# Substitutions in a minibinder against ribosomal protein bS6

The target is small ribosomal subunit protein bS6 from Clostridia.

Target sequence: MNKYELAMILSPVLDEEGRVEEVAKIQATLERFGAKIEKVDDWGKRKLAYEIKKVNEGFYSFTAFEAPADAPAEIESRMRIMENVLRYLIIRKEA

Starting binder: SLEKELREGIASLLQVRYPSEDPKIRKKVEEILEFMREKRIDPKAVYSEEELKKSKDFQEAFKMAKEIQKELQ

The predicted pose of the binder on its target:
């Protein structure tokens, strides 16, 4: 079991209910691949680095979890096809 | 948890993924996108905390992203 953090930006077009559902789906995906979620640090809505007409924000969060070493690759493959996940990065933490 | 400063660097880098037509920052955004391509920095990949802290390429990318973010403030 290794320690990780998932950094992600979710689409601003989601309403509150849609965002809750998307977060639940992401957390279920983590758990499906053996992750134990330790903490979610929700930064809320933040401005993107630059504006696109009508879209200049995203929902930022960091999710700390423990998982088997093969889990991040599976998690990444699932997240890259999730339309409402604008960006993500998995960081392996030092022991 | 990750250090707060490292998280801020990651957050800044994550948001710089689209070209911009804003004349104030267009060239800076193009520069960081090209730098990341040349150095094979991909925010969707898995990186170690040690790599993110120690790599001069990541530290330069963080710096470039933070400068763009400051110009939008």
């Amino acid at each position: 079991m290794n320690k990780y953090e998932l950094a992600m930006i979710l689409s601003p077009v989601l309403d509150e209910e849609g965002r809750v559902e998307e977060v639940a789906k992401i957390q279920a995906t983590l758990e499906r691949f053996g992750a134990k979620i330790e903490k979610v640090d929700d930064w809320g809505k933040r401005k993107l680095a630059y504006e696109i007409k009508k879209v200049n924000e995203g929902f930022y969060s960091f999710t700390a979890f423990e998982a088997p070493a093969d889990a991040p690759a599976e998690i990444e493959s699932r997240m890259r096809i999730m339309e409402n996940v604008l960006r993500y990065l998995i960081i392996r933490k030092e022991a | 948890s990750l250090e707060k400063e490292l998280r801020e660097g990651i957050a800044s880098l994550l948001q710089v993924r689209y070209p911009s037509e804003d004349p104030k920052i267009r060239k800076k955004v193009e520069e960081i996108l090209e730098f990341m391509r040349e150095k094979r920095i991909d925010p969707k990949a898995v990186y170690s905390e040690e790599e993110l802290k120690k790599s001069k390429d990541f530290q330069e990318a963080f710096k470039m992203a933070k400068e763009i973010q400051k110009e939008l403030q």

All structures and binding outcomes here are computed, not measured.

## Round 1

The binder substitutions are Glu8 to Lys and Val29 to Met. Glu8, in helix 1, lies against target Trp43 and forms a salt bridge with Arg46; Val29, in helix 2, touches target Tyr50. The variant's predicted interaction is far weaker than that of the starting binder, which remains the working design. No reliable complex emerges. Lysine facing target Arg46 may turn attraction into repulsion, though Met29 could also contribute.

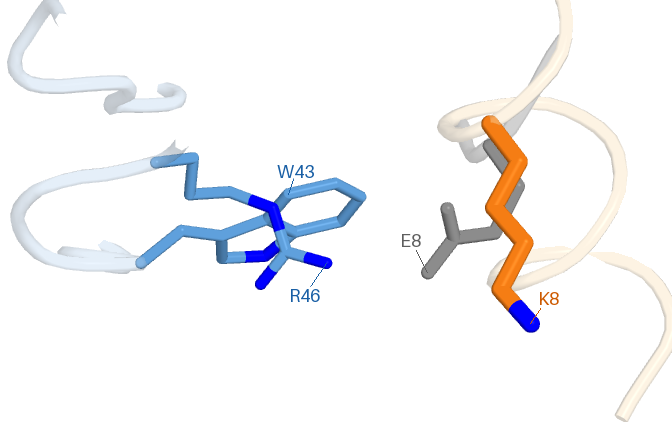
Glu8 to Lys near target Trp43 and Arg46, with the old side chain gray, the new one orange and target residues blue. The close-ups each come from a single predicted structure, whose polar contacts are dashed; a bond that most other predictions lack is treated as absent in the text.

## Round 2

Binder Gln15 to Glu is paired with Leu52 to Phe. Gln15, in helix 1, touches target Leu48 and Ala49 and hydrogen-bonds to Tyr60 and the Ala49 backbone. Leu52, in helix 3, rests on target Ile91. The pair is predicted to be highly unfavorable for binding and is dropped. Its placement is uncertain; either the new charge or the bulky ring could be responsible.

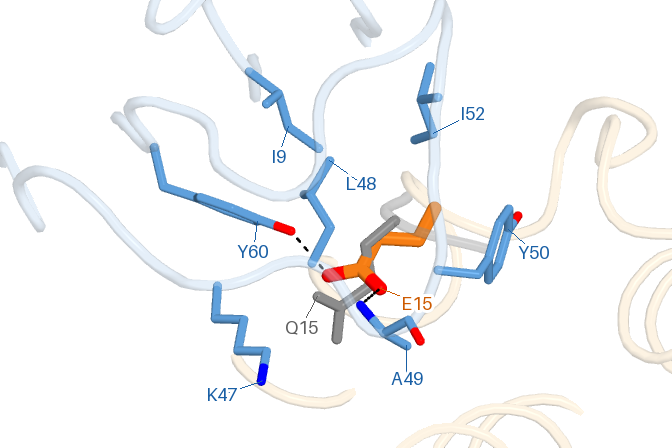
Gln15 to Glu among target Leu48, Ala49, Tyr50 and Tyr60.

## Round 3

Three binder loop residues change: Leu2 to Phe, Val16 to Ala and Ser20 to Glu. Leu2 contacts target Glu5, Ile91 and Lys93, while Ser20 meets target Tyr50 and Val16 grazes it. Modelled engagement falls far below that of the working design, which stays. Without a dependable pose, crowding at binder position 2 and disruption around target Tyr50 are both only possibilities.

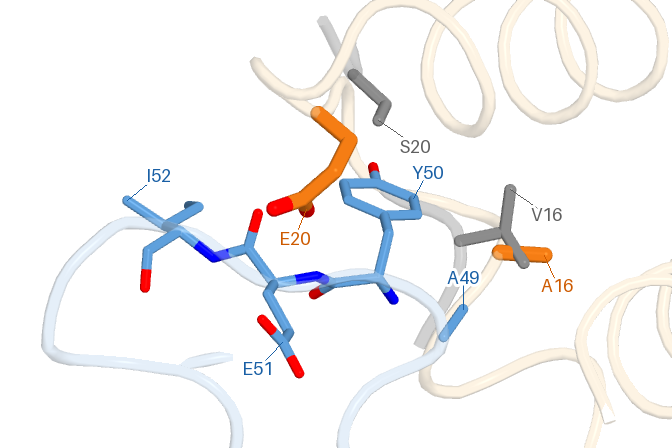
Ser20 to Glu and Val16 to Ala near target Tyr50, overlaid on the earlier design's pose.

## Round 4

The binder takes Gln15 to Ile and Arg17 to Asp. Gln15 hydrogen-bonds to target Ala49 and Tyr60, and loop residue Arg17 brushes target Tyr50 and Arg87. Per the model, the pair probably leaves recognition intact, and it is not adopted. Ile15 lies against target Ala49, Tyr50, Ile52 and Arg87, and Asp17 forms a salt bridge with that arginine. These gains may offset the lost glutamine hydrogen bonds.

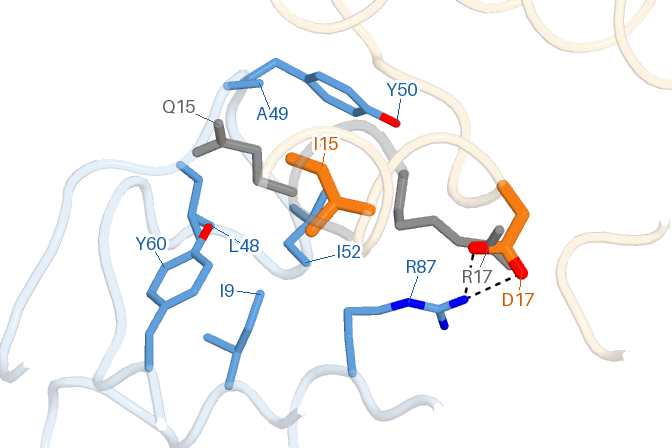
Gln15 to Ile and Arg17 to Asp near target Tyr50, Ile52, Tyr60 and Arg87.

## Round 5

Binder Gln15 to Glu now accompanies Pro43 to Ile. Gln15 bonds to target Ala49 and Tyr60; Pro43 sits in a loop with no lasting target contact. Against the working design, the computed result is worse, so neither is kept. Glu15 retains these hydrogen bonds and Ile43 stays clear, but binder Ile10 loses target Phe62. Partly burying a charge at position 15 may be costly, which would also fit round 2.

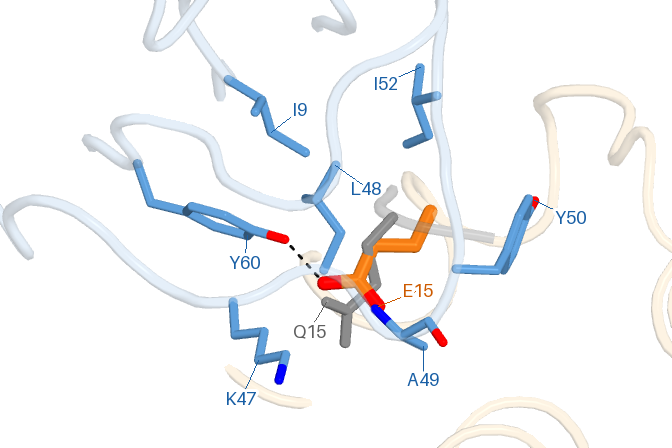
Gln15 to Glu beside target Leu48, Ala49 and Tyr60.

## Round 6

The binder substitutions are Ala11 to Met, Leu14 to Glu and Glu49 to Ile. In helix 1, Ala11 touches target Trp43 and Tyr60, and Leu14 covers target Ala7, Ile9 and Arg87 through Leu89. Glu49, in helix 3, hydrogen-bonds to the backbone of target Arg92 and Glu94. The predicted interaction loses a great deal of strength, and the variant is discarded. It has no convincing pose. A carboxylate on the largely nonpolar patch beneath binder position 14 is one plausible cause.

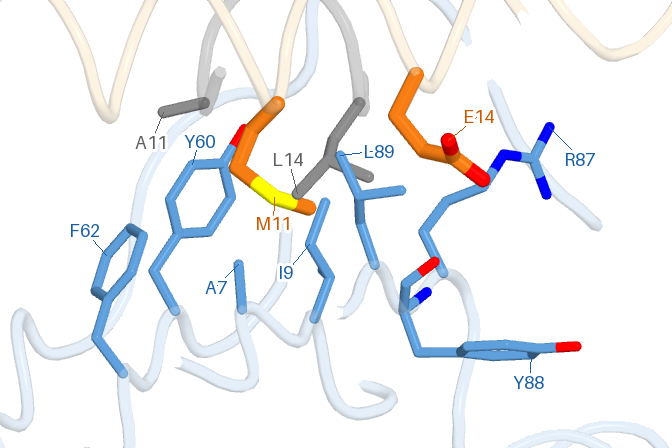
Leu14 to Glu and Ala11 to Met over target Ala7, Ile9, Tyr60 and Leu89.

## Round 7

This round combines binder Tyr18 to Ser, Pro43 to Glu and Glu50 to Lys. Loop residue Tyr18 leans on target Arg87 and bonds through its backbone to target Tyr50. Pro43 makes no steady contact, and Glu50, in helix 3, sits near the like-charged target Glu94. The set is predicted to favor binding and becomes the working design. Ser18 keeps the backbone bond and adds a hydrogen bond to target Arg87, Lys50 only grazes target Glu94, and Glu43 stays clear. The added bond and relieved repulsion may both help.

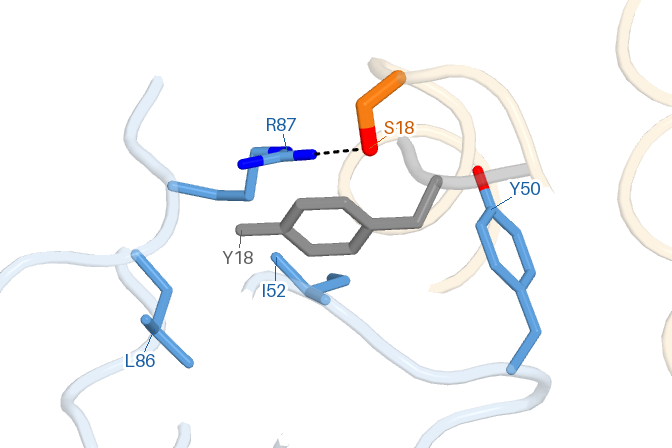
Tyr18 to Ser near target Tyr50 and Arg87.

## Round 8

Binder Arg7 to Leu is tested alone. Arg7, in helix 1, forms salt bridges with target Glu5 and Asp41 and lies against Trp43 and Phe62. Predicted engagement is comparable to that of the working design, which keeps arginine. Leu7 gives up the salt bridges but still meets both aromatic rings, suggesting that nonpolar contact supplies much of this position's value.

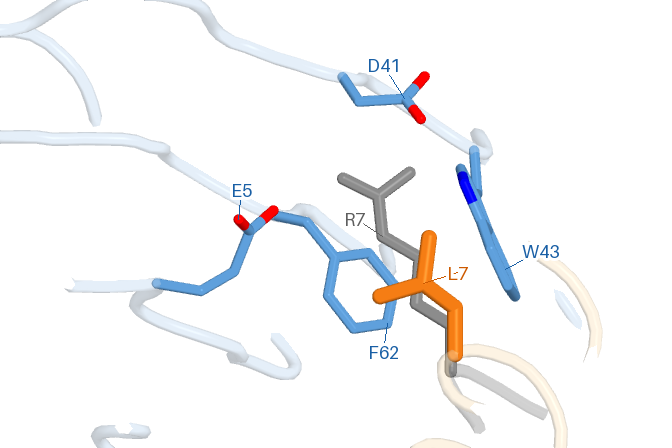
Arg7 to Leu with target Glu5, Asp41, Trp43 and Phe62.

## Round 9

Binder Arg7 to Leu is joined by Glu49 to Gln. Arg7 pairs with target Glu5 and Asp41, and Glu49 bonds to the backbone of target Arg92 and Glu94. Per the model, the pair probably impairs recognition severely, and it is set aside. No trustworthy pose results. Since Leu7 alone is tolerated, Gln49 is implicated, at least alongside Leu7. An amide may accept the hydrogen bond from target Glu94's backbone less well than a carboxylate does.

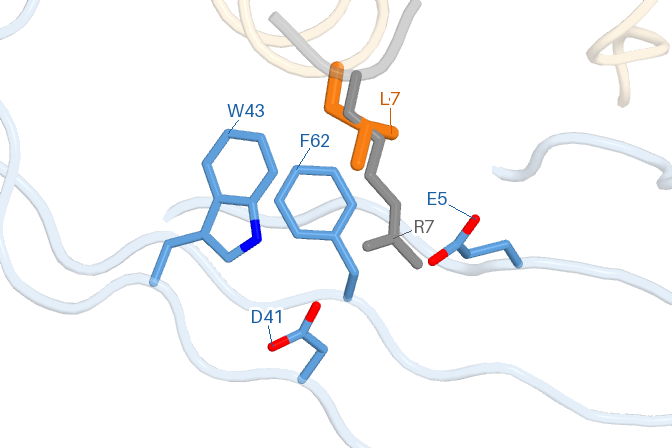
Arg7 to Leu facing target Glu5, Asp41, Trp43 and Phe62.

## Round 10

The binder receives Leu2 to Tyr, Arg7 to Thr and Glu49 to Leu. Leu2 touches target Glu5, Ile91 and Lys93, Arg7 spans the neighboring acidic and aromatic residues, and Glu49 holds the target backbone at Arg92 and Glu94. The computed result is far worse than the working design, which stands. The complex is unresolved. Leucine cannot make Glu49's side-chain hydrogen bond, but the other substitutions may share the blame.

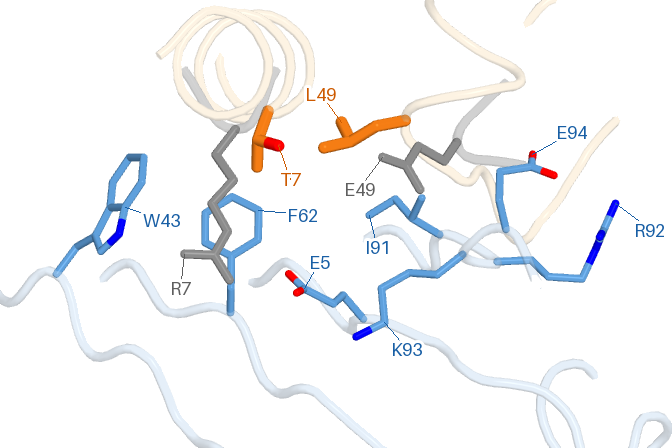
Arg7 to Thr and Glu49 to Leu near target Trp43, Phe62 and Arg92, overlaid on the earlier design's pose.

## Round 11

The binder substitutions are Glu49 to Asp, Lys50 to Pro and Leu72 to Ser. Glu49 bonds to target Arg92 and Glu94, Lys50 skims Glu94, and Leu72, in helix 4, touches target Ala49. The predicted interaction is much weaker, and the variant is dropped. It cannot be placed reliably. Aspartate may be too short for the glutamate's bond, proline may distort helix 3, and serine removes nonpolar surface.

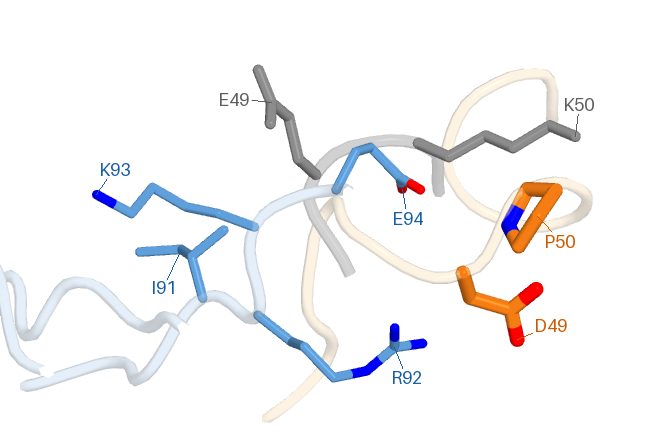
Glu49 to Asp and Lys50 to Pro beside target Ile91 through Glu94, overlaid on the earlier design's pose.

## Round 12

Binder Glu8 to His, Leu14 to Met and Glu49 to Arg come together. Glu8 pairs with target Arg46, Leu14 covers target Ala7 and Ile9, and Glu49 bonds to target Arg92 and Glu94. The set is predicted to be strongly unfavorable and is not retained. Met14 reaches further, to target Met8 and Tyr60, but His8 loses the salt bridge and Arg49 loses the bond to target Glu94. Broader packing apparently cannot make up for these polar losses.

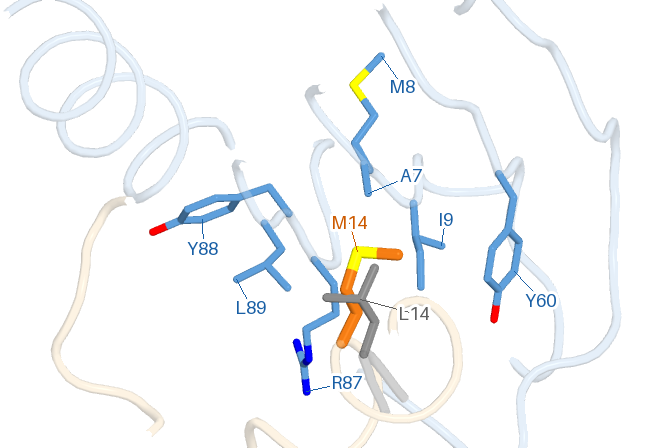
Leu14 to Met against target Ala7, Met8, Ile9 and Tyr60.

## Round 13

The single substitution is binder Ser12 to Asn, at a helix 1 position with no lasting target contact. Modelled engagement improves, and the variant becomes the working design. Asn12 also stays off the target, so the contacts do not explain the gain.

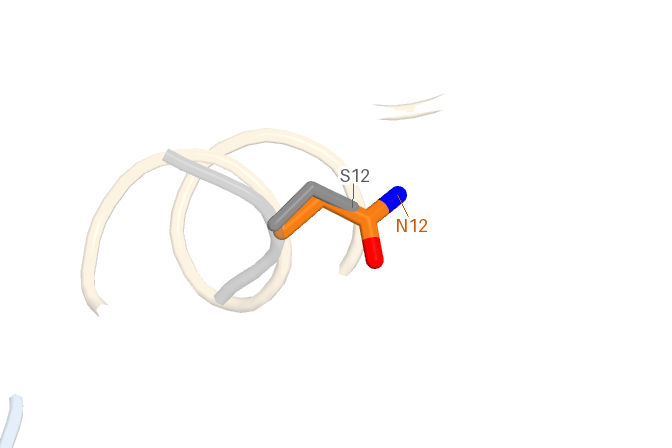
Ser12 to Asn, with no target residue near enough to draw.

## Round 14

The binder takes Ala11 to Asn, Gln15 to Glu and Leu52 to Met. Ala11 touches target Trp43 and Tyr60, Gln15 bonds to target Ala49 and Tyr50, and Leu52 rests on target Ile91. Per the model, recognition is probably greatly impaired, so the working design stays. Asn11 meets target Tyr60 and Phe62, Glu15 keeps its loop bonds, and Met52 still reaches target Ile91. Polar or charged groups near these aromatic rings may be costly. Binder Glu21 also comes close to the like-charged target Glu51.

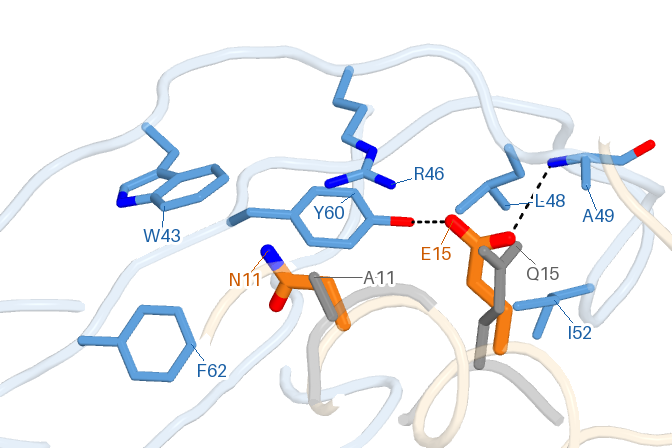
Gln15 to Glu and Ala11 to Asn near target Leu48, Ala49, Tyr60 and Phe62.

## Round 15

Binder Arg17 to Lys is paired with Leu52 to Ile. Arg17 lies against target Arg87, and Leu52 against target Ile91. The computed result is far worse than the working design, and both are rejected. Lys17 only brushes the target, while Ile52 and binder Ile10 both lose target Ile91. Because position 17 accepts aspartate in round 4, the altered shape at position 52 is the likelier cause, though it is not isolated.

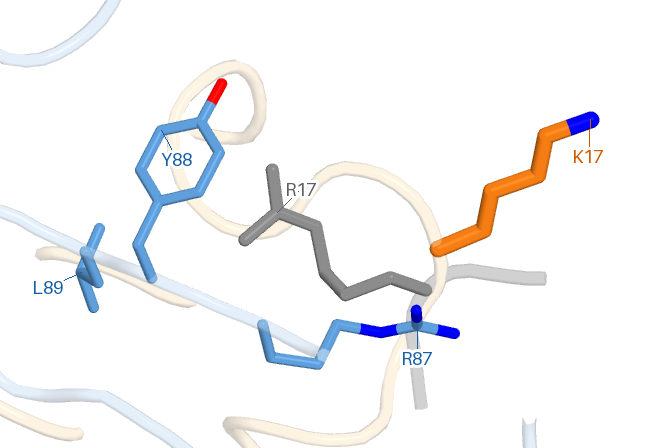
Arg17 to Lys near target Arg87, Tyr88 and Leu89.

## Round 16

Binder helix 4 receives Lys56 to Pro and Gln69 to Val. Lys56 has no steady target contact, and Gln69 grazes target Lys47 and Ala49. The predicted interaction gains strength, and the pair enters the working design. Pro56 stays clear and Val69 merely brushes target Ala49. Elsewhere, binder Val16 settles on target Tyr50 and binder Lys50 gains a backbone hydrogen bond to target Glu94, so the benefit may be indirect.

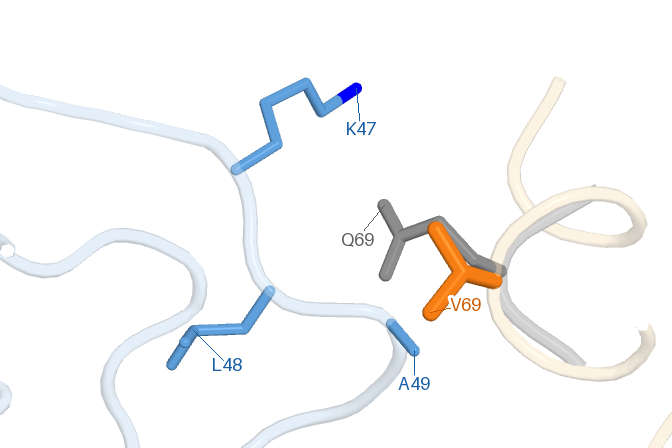
Gln69 to Val beside target Lys47, Leu48 and Ala49.

## Round 17

Binder Val69 to Ile lengthens a helix 4 side chain that just reaches target Ala49. The substitution is predicted to be neutral for binding, and valine stays. Ile69 sits more firmly on target Ala49, and binder Ser18 and Leu72 gain packing against target Tyr50. Binder Leu14 and Arg17 lose contacts with target Arg87, which may cancel the gain.

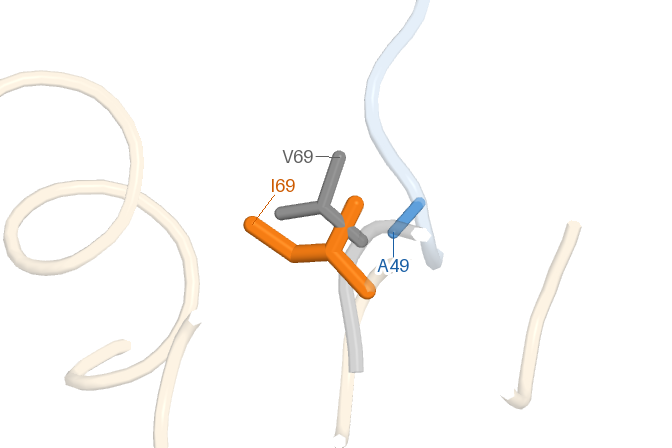
Val69 to Ile next to target Ala49.

## Round 18

The binder substitutions are Lys4 to Pro, Leu14 to Ile and Glu38 to Lys. Lys4, in helix 1, and Glu38, in helix 2, make no steady target contact; Leu14 covers target Ala7, Ile9 and Arg87 through Leu89. Predicted engagement improves, and all three join the working design. Ile14 keeps that patch except for target Tyr88, while Pro4 and Lys38 remain off the target. The contacts offer no clear explanation, though proline near the start of helix 1 might steady it.

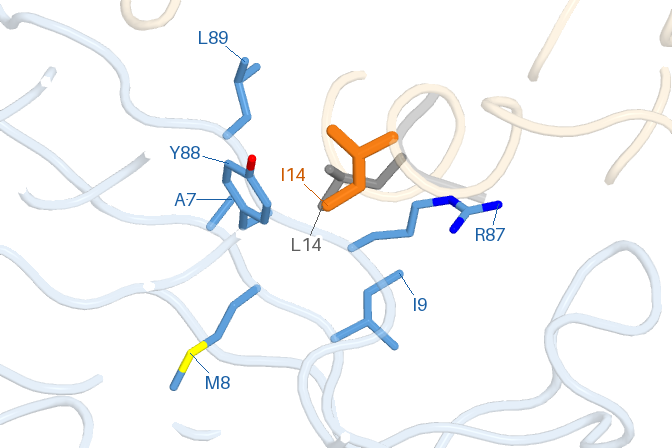
Leu14 to Ile over target Ala7, Ile9, Arg87 and Leu89.

## Round 19

Binder Ala11 to Val enlarges a helix 1 residue that touches target Tyr60. Per the model, recognition is probably unchanged, and alanine is retained. Val11 adds contacts with target Trp43 and Phe62, suggesting room for a slightly larger nonpolar group but little reward for it.

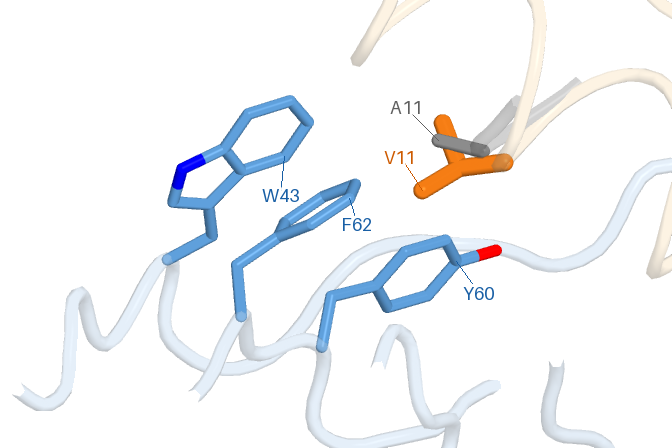
Ala11 to Val among target Trp43, Tyr60 and Phe62.

## The best design

The best design comes from round 18 and carries the substitutions of rounds 7, 13, 16 and 18. It is predicted to bind far better than the starting binder, with a confidently modelled interface.

Final binder: SLEPELREGIANLIQVRSPSEDPKIRKKVEEILEFMRKKRIDEKAVYSEKELKKSPDFQEAFKMAKEIVKELQ

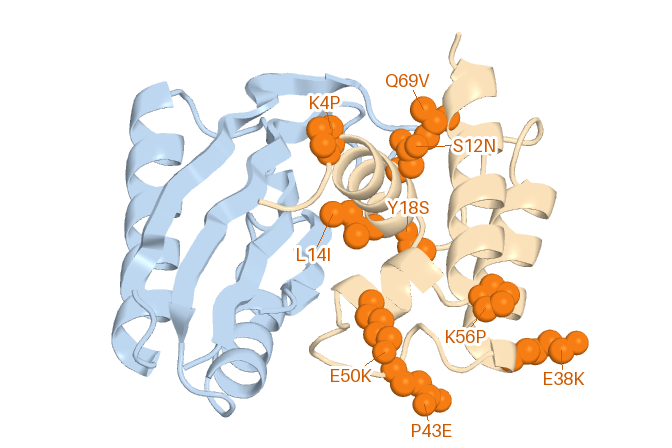
The whole final complex, with the target pale blue, the binder pale orange and side chains that differ from the start shown as orange spheres.

## What the predictions favor

The predictions favor nonpolar packing from binder helix 1 onto the target's strands: Ile10 on target Phe62 and Ile91, alanine or valine at 11 near target Tyr60, and isoleucine or leucine at 14 over target Ala7, Ile9 and Leu89. Binder position 7 accepts arginine or leucine against target Trp43 and Phe62, while an acid at 8 complements target Arg46.

At the target loop around Ala49 and Tyr50, they favor an uncharged binder residue 15, either glutamine or, alongside Asp17, isoleucine. Binder Ser18 suits hydrogen bonding to target Tyr50 and Arg87.

Along target Ile90 to Glu94, they favor backbone pairing through binder Tyr47 and Glu49, with Leu2 and Leu52 on target Ile91. Every variant replacing binder Glu49 or Leu52 is predicted to be far worse, although each carries other substitutions too.

With that same caveat, the predictions disfavor losing the binder's acid at 8, aromatic rings at 2, methionine or asparagine at 11, glutamate or methionine at 14, and glutamate at 15. Extra contacts alone do not ensure better predicted binding, and positions away from the interface, such as binder residue 12, can improve it.